# Fitting a nanobody to a Pseudomonas co-chaperone

A lone tryptophan sits among charged, polar and hydrophobic side chains on the helical surface of the target, an EscE/YscE/SsaE family type III secretion system needle protein co-chaperone from Pseudomonas. Nothing here is measured: structures and binding outcomes alike are computed.

Target sequence: MMTALEQRLRREGAGYHTQLCNRLEQAQNDCKRRLQQGANPTQYQQWQQEAQAIDAALSILNTLKGAL

Starting nanobody: QVQLVESGGGVVQPGRSLRLSCAASGSISDLLSMGWYRQAPGKQRELVASIIVLVDLANYADSVKGRFTISRDNSKNTMYLQMNSLKPEDTAVYYCYAARLPKPSSGPGDENRYWGQGTQVTVSS

Folding the sequences together gives this model.
């Protein structure tokens, strides 16, 4: 069974894949910048968790790009 | 500019289920992620479950894997947390959160992150 994301990628093609990756990379760079600017312990935890989630999403998209 | 309203908390016996809801409104077209954190008395707030909206990727804390399920209803802009097989250690205030994609000029503040007021879940005999 194909996931909703896989269905959208098949329908909308490689341009959509590139757009998603670009938006996620922008969010990842912003998380890294915020961590470098310094944050309290709670903010560090939140930003680190977000950065890890973005990494996972990018890894999934790269895997799907190979299968397209 | 994003409002989050939680509901569904309560007091239940161990082994029972609850379903939390988080309705999102406002400037929600650019959501990056949504999720649930919880904070038990005397502990730090911890991630329970999250979803990256753009790619429908869900993540779970190890302590809730297999018991909790995060989902979204895009037509209602509502996120859910189905909590099955509840244990006393799941007792906490559960907070909905959302993050929008950052603007290029955004500083380290939290203007792209939003928190609900929290809903209490108590699991006891």
């Amino acid at each position: 069974m194909m996931t909703a994301l896989e269905q959208r990628l098949r329908r909308e093609g490689a341009g959509y894949h590139t757009q998603l990756c670009n938006r996620l990379e922008q969010a990842q760079n912003d998380c890294k910048r915020r961590l470098q600017q310094g944050a309290n312990p709670t903010q560090y935890q939140q930003w680190q968790q977000e950065a890890q989630a973005i990494d996972a999403a990018l890894s999934i998209l790269n895997t799907l790009k190979g299968a397209l | 500019q994003v409002q989050l309203v939680e509901s569904g908390g309560g007091v239940v016996q161990p082994g029972r289920s609850l379903r939390l809801s988080c309705a999102a409104s406002g400037s929600i077209s650019d959501l990056l992620s949504m999720g649930w954190y919880r904070q038990a008395p005397g502990k730090q707030r911890e991630l329970v479950a999250s979803i990256i909206v753009l790619v429908d990727l869900a993540n779970y804390a190890d302590s809730v894997k297999g018991r909790f399920t995060i989902s979204r209803d895009n037509s209602k802009n509502t996120m859910y947390l189905q909590m099955n097989s509840l244990k006393p250690e799941d007792t906490a205030v559960y907070y909905c959160y959302a993050a929008r994609l950052p603007k290029p000029s955004s500083g380290p503040g939290d203007e792209n992150r939003y928190w609900g007021q929290g809903t209490q879940v108590t699991v006891s005999s």

Numbering is sequential along each chain, with no antibody scheme, and all substitutions are in the binder.

## Mutant 1

Q: Should I worry about glycine 109 to tyrosine with glutamate 111 to leucine?

A: No, predicted binding stays about level. In CDR3, Tyr109 rests against target Arg34, replacing a backbone hydrogen bond, while Leu111 finds no lasting partner. Binder Arg113 leaves target Trp47. The starting design stays.

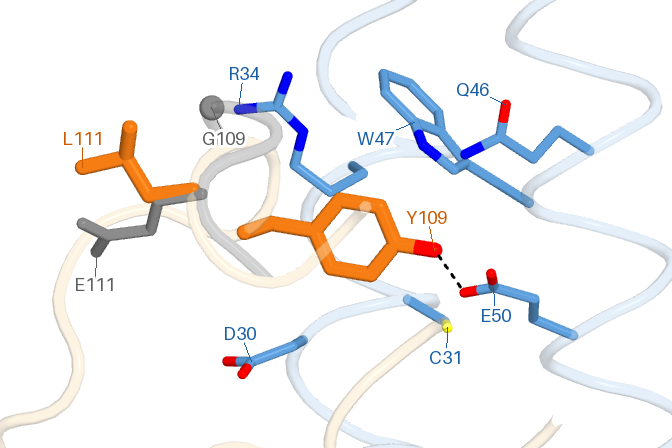
Glycine 109 to tyrosine and glutamate 111 to leucine near target Arg34 and Trp47, with old side chains gray, new ones orange and target residues blue. Throughout, dashed lines are the polar contacts of just the one model drawn; the text goes by what most predictions agree on, which may be fewer bonds.

## Mutant 2

Q: Any binding penalty from proline 102 to arginine with arginine 113 to methionine?

A: None is predicted, and no bonus either. The binder shifts, its residue 102 exchanging contact with target Ala27 for a backbone hydrogen bond to Arg34. Uncharged Met113 gives up target Trp47 and the Glu50 salt bridge for Gln46. Neither substitution is kept.

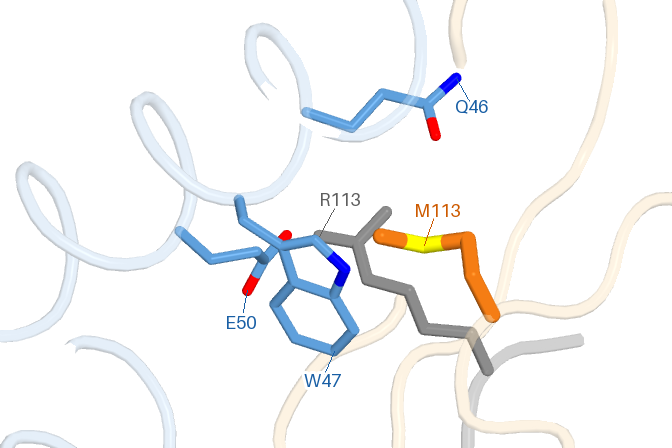
Arginine 113 to methionine beside target Gln46, Trp47 and Glu50.

## Mutant 3

Q: Is leucine 54 to glutamate with asparagine 112 to tyrosine a gain or a loss?

A: A predicted loss. Leu54 in CDR2 normally nestles against target Leu20 and Leu24, whereas binder Asn112 has no stable partner. Losing that hydrophobic contact may hurt here, but the mutant cannot be placed reliably.

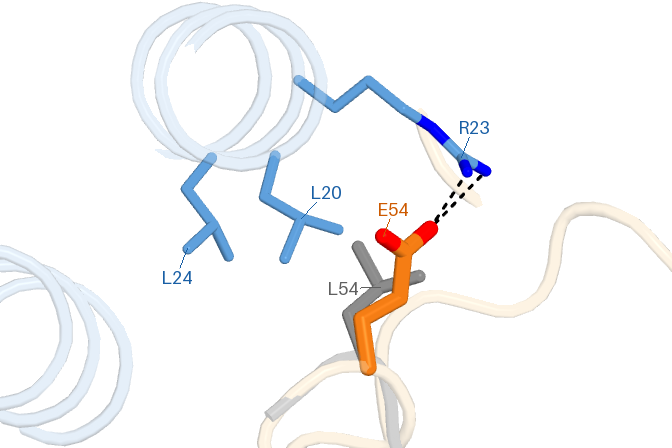
Leucine 54 to glutamate near target Leu20, Arg23 and Leu24.

## Mutant 4

Q: Does aspartate 30 to serine with asparagine 112 to serine reduce binding?

A: No, modelled binding holds. CDR1 loses the salt bridge from Asp30 to target Arg23, while binder Ser112 gains a hydrogen bond to target Arg34, perhaps compensating. The starting design remains the best so far.

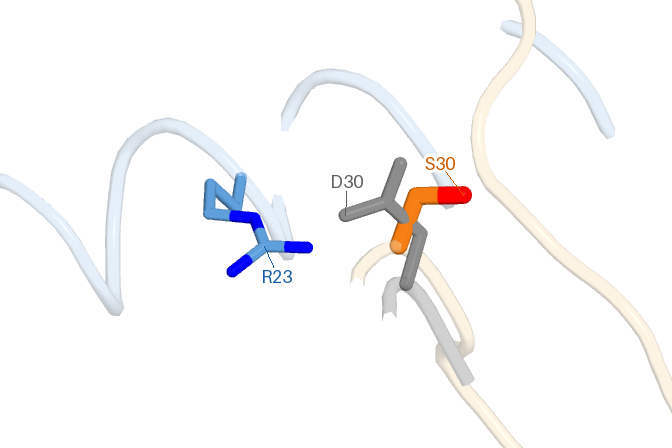
Aspartate 30 to serine beside target Arg23.

## Mutant 5

Q: Is binding preserved with proline 108 to arginine and glutamate 111 to leucine?

A: Preserved and improved, by prediction. The binder repositions, and its Leu111 lies against target Glu50, which glutamate would tend to repel. Binder Arg108 only grazes target Gln26. Since mutant 1 also carries Leu111 without benefit, credit goes to the pair, and both carry forward.

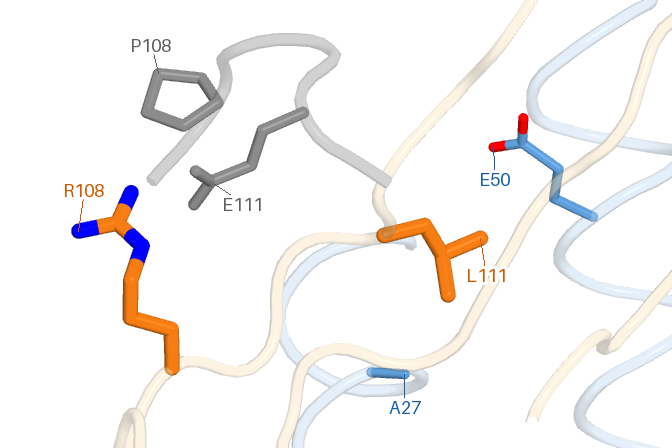
Proline 108 to arginine and glutamate 111 to leucine, with target Ala27 and Glu50.

## Mutant 6

Q: Might leucine 54 to alanine with valine 55 to tyrosine wreck binding?

A: Yes, it is predicted to worsen greatly. In the best design so far, Leu54 shares a backbone hydrogen bond with target Leu5, and binder Val55 meets target Ile60. Shrinking one and enlarging the other may spoil the fit, though no dependable structure emerges.

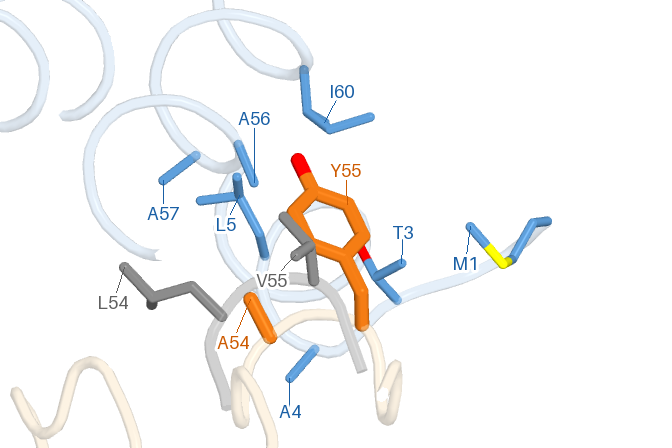
Leucine 54 to alanine and valine 55 to tyrosine, overlaid on the earlier pose near target Leu5 and Ile60.

## Mutant 7

Q: Is there a penalty for leucine 54 to asparagine with tyrosine 97 to asparagine?

A: Yes, a large computed penalty. Binder Tyr97 leans on target Gln46 and hydrogen-bonds to Glu50, and asparagine is probably too short to do both. Position 54 may contribute too, and the new contacts are uncertain.

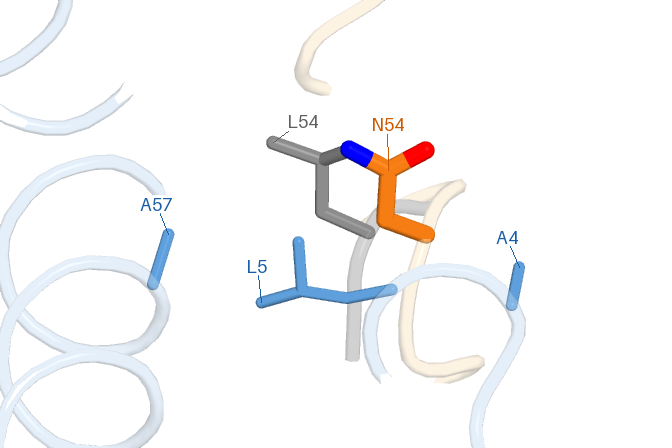
Leucine 54 to asparagine, overlaid on the earlier pose near target Ala4, Leu5 and Ala57.

## Mutant 8

Q: Would you call isoleucine 52 to serine with valine 53 to threonine a gain or a loss?

A: A heavy predicted loss. Binder Ile52 covers target Ala53, while binder Val53 merely brushes target Ala4. Hydroxyl groups plausibly suit these nonpolar surfaces poorly, but the mutant's placement is unresolved.

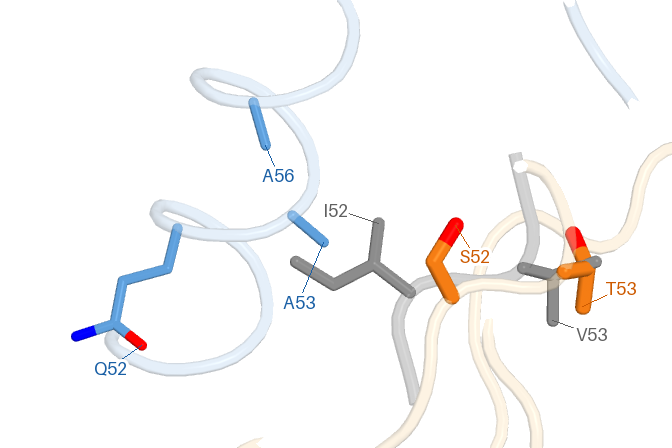
Isoleucine 52 to serine and valine 53 to threonine, overlaid on the earlier pose near target Ala53 and Ala56.

## Mutant 9

Q: Does serine 29 to aspartate with arginine 108 to leucine weaken binding?

A: No, it is expected to hold. The substitutions respectively remove a backbone hydrogen bond to target Arg8 and a glancing contact with Gln26, so both contacts seem dispensable. Mutant 5 remains the best design so far.

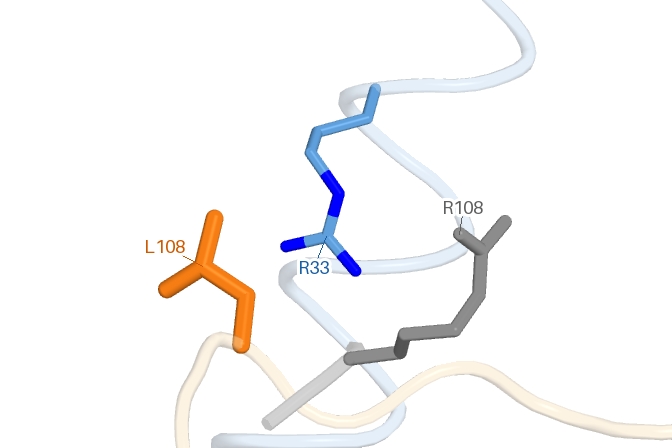
Arginine 108 to leucine, with target Arg33.

## Mutant 10

Q: Is binding maintained with leucine 54 to aspartate and glycine 109 to alanine?

A: No, predicted binding falls sharply. Aspartate may put an unpaired charge near target Leu5, and alanine may crowd the spot where glycine skims target Gln26, Ala27 and Asp30. Without a trustworthy structure, both explanations are tentative.

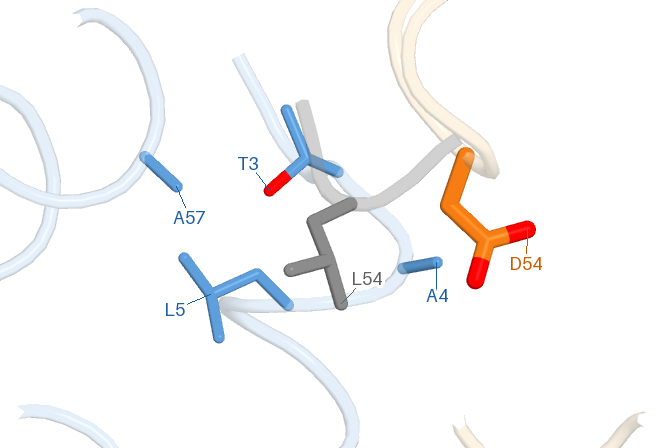
Leucine 54 to aspartate, overlaid on the earlier pose near target Leu5 and Ala57.

## Mutant 11

Q: Should tyrosine 97 to glutamine with glycine 109 to histidine worry me?

A: Yes, binding is predicted to worsen. Binder Gln97 loses tyrosine's snug contact with target Gln46 and its hydrogen bond to Glu50. Binder His109 settles against target Gln26, apparently without making up the difference.

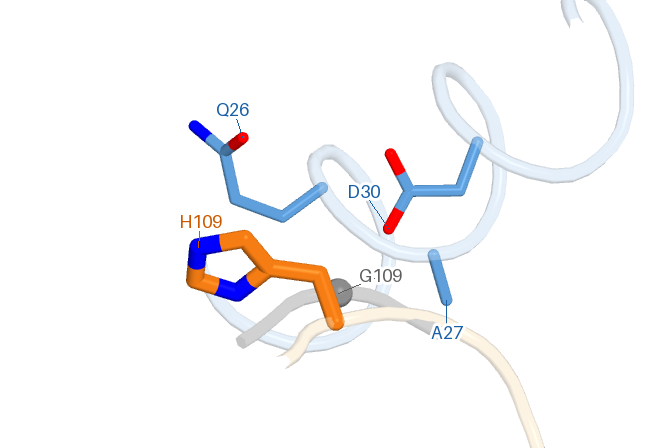
Glycine 109 to histidine beside target Gln26, Ala27 and Asp30.

## Mutant 12

Q: Any cost to leucine 54 to tryptophan with aspartate 56 to isoleucine?

A: Yes, modelled binding drops. The bulky ring reaches target Leu5, Glu6, Leu9 and Leu20, while binder Ile56 holds nothing steadily. The binder shifts, parting its Leu32 from target Ile54 and its Tyr37 from target Gln46, which may outweigh the new contacts.

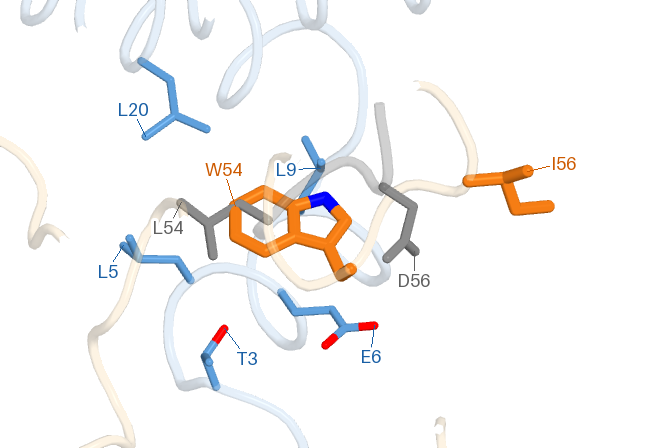
Leucine 54 to tryptophan and aspartate 56 to isoleucine near target Leu5, Leu9 and Leu20.

## Mutant 13

Q: In your view, is leucine 54 to glutamate with alanine 99 to threonine a gain or a loss?

A: A large predicted gain. In a shifted pose, binder Glu54 trades the backbone bond with target Leu5 for contact with Leu20 and a salt bridge to Arg23, taking over from binder Asp30. Binder Thr99 presses on target Glu50, which also gains a hydrogen bond from binder Ser33.

The same glutamate appears in the unfavorable mutant 3, so its value seems to depend on the accompanying substitutions. This becomes the best design so far.

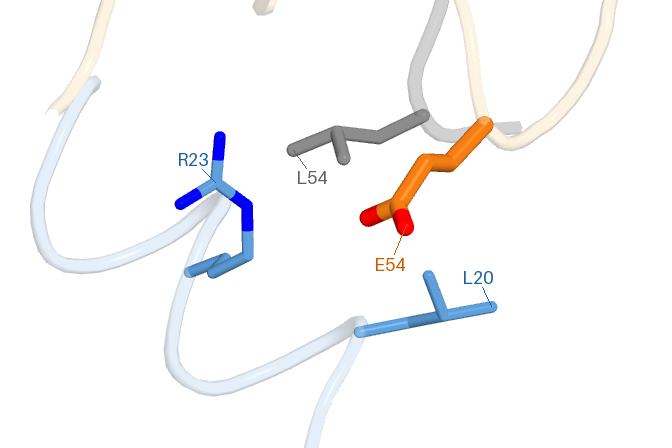
Leucine 54 to glutamate beside target Leu20 and Arg23.

## Mutant 14

Q: Does glycine 109 to tyrosine with asparagine 112 to tyrosine reduce binding?

A: No, computed binding holds. Binder Tyr109 meets target Gln26 and makes a backbone hydrogen bond to Arg33, but binder Gly107 loses its own, suggesting an even trade. The other tyrosine finds no steady partner. Neither is kept.

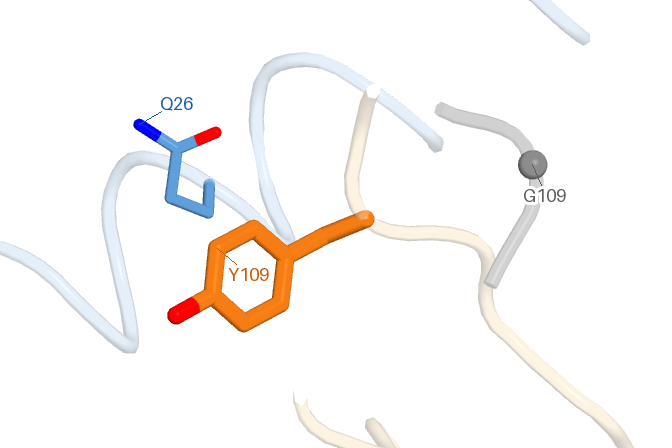
Glycine 109 to tyrosine beside target Gln26.

## Mutant 15

Q: Is binding preserved with glutamate 54 to asparagine and glycine 107 to serine?

A: No, it is predicted to fall steeply. Neutral Asn54 still touches target Leu20 but cannot form the Arg23 salt bridge, and binder Ser107 loses the backbone bond to target Arg33. The charge pair probably matters, though neither substitution is tested alone.

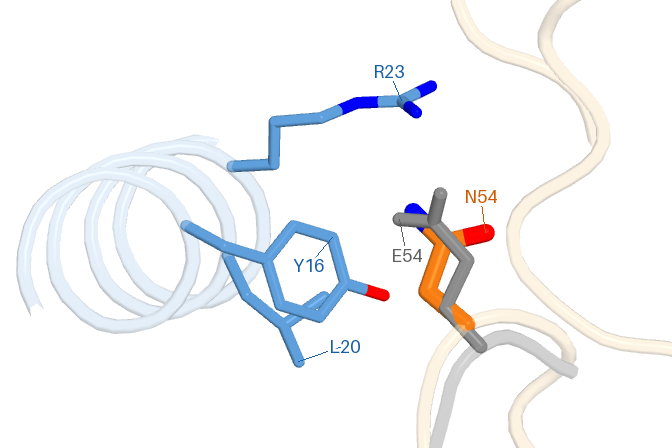
Glutamate 54 to asparagine near target Tyr16, Leu20 and Arg23.

## Mutant 16

Q: Could leucine 57 to serine with glycine 109 to arginine harm binding?

A: Yes, it is expected to weaken. Leucine covers target Ala56, Ala57 and Ile60, a hydrophobic patch that small, polar serine scarcely reaches. Binder Arg109 gains a backbone bond to target Arg33 as binder Gly107 loses one, probably offering little compensation.

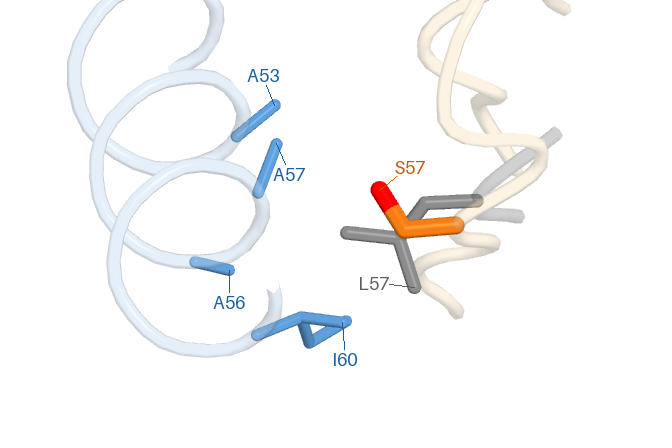
Leucine 57 to serine near target Ala56, Ala57 and Ile60.

## What the target wants

The best design overall is mutant 13: QVQLVESGGGVVQPGRSLRLSCAASGSISDLLSMGWYRQAPGKQRELVASIIVEVDLANYADSVKGRFTISRDNSKNTMYLQMNSLKPEDTAVYYCYATRLPKPSSGRGDLNRYWGQGTQVTVSS

It carries leucine 54 to glutamate, alanine 99 to threonine, proline 108 to arginine and glutamate 111 to leucine. Predicted binding is far better than at the start, with moderate confidence in the interface.

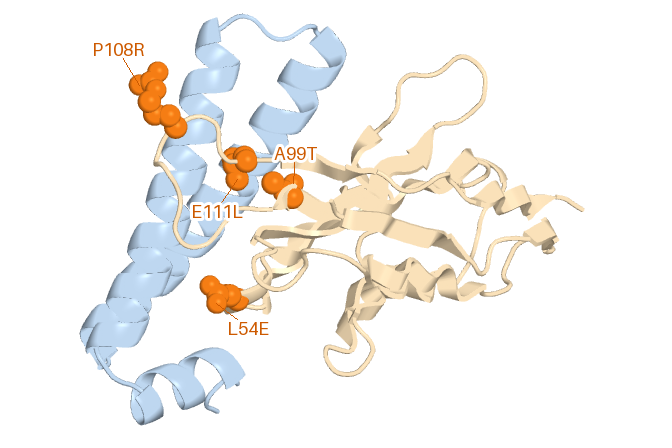
The final complex, with the target pale blue, the binder pale orange and substituted side chains as orange spheres.

The predictions favor hydrophobic side chains at binder positions 52, 55 and 57, covering the target's nonpolar face from Ala53 to Leu61. At binder position 54 they favor glutamate, provided it can reach target Arg23, as it does alongside binder Thr99, Arg108 and Leu111. Around target Trp47 and Glu50, the favored binder offers hydrophobic Leu111, positive Arg113, and small, polar Ser33 and Thr99, and it retains aromatic Tyr97.

Tyrosine at binder position 109 adds contacts without evident benefit. With the caution that every substitution comes paired, the predictions argue against serine at 52 or 57, bulky rings at 54 or 55, alanine, asparagine or aspartate at 54, and amide side chains at 97.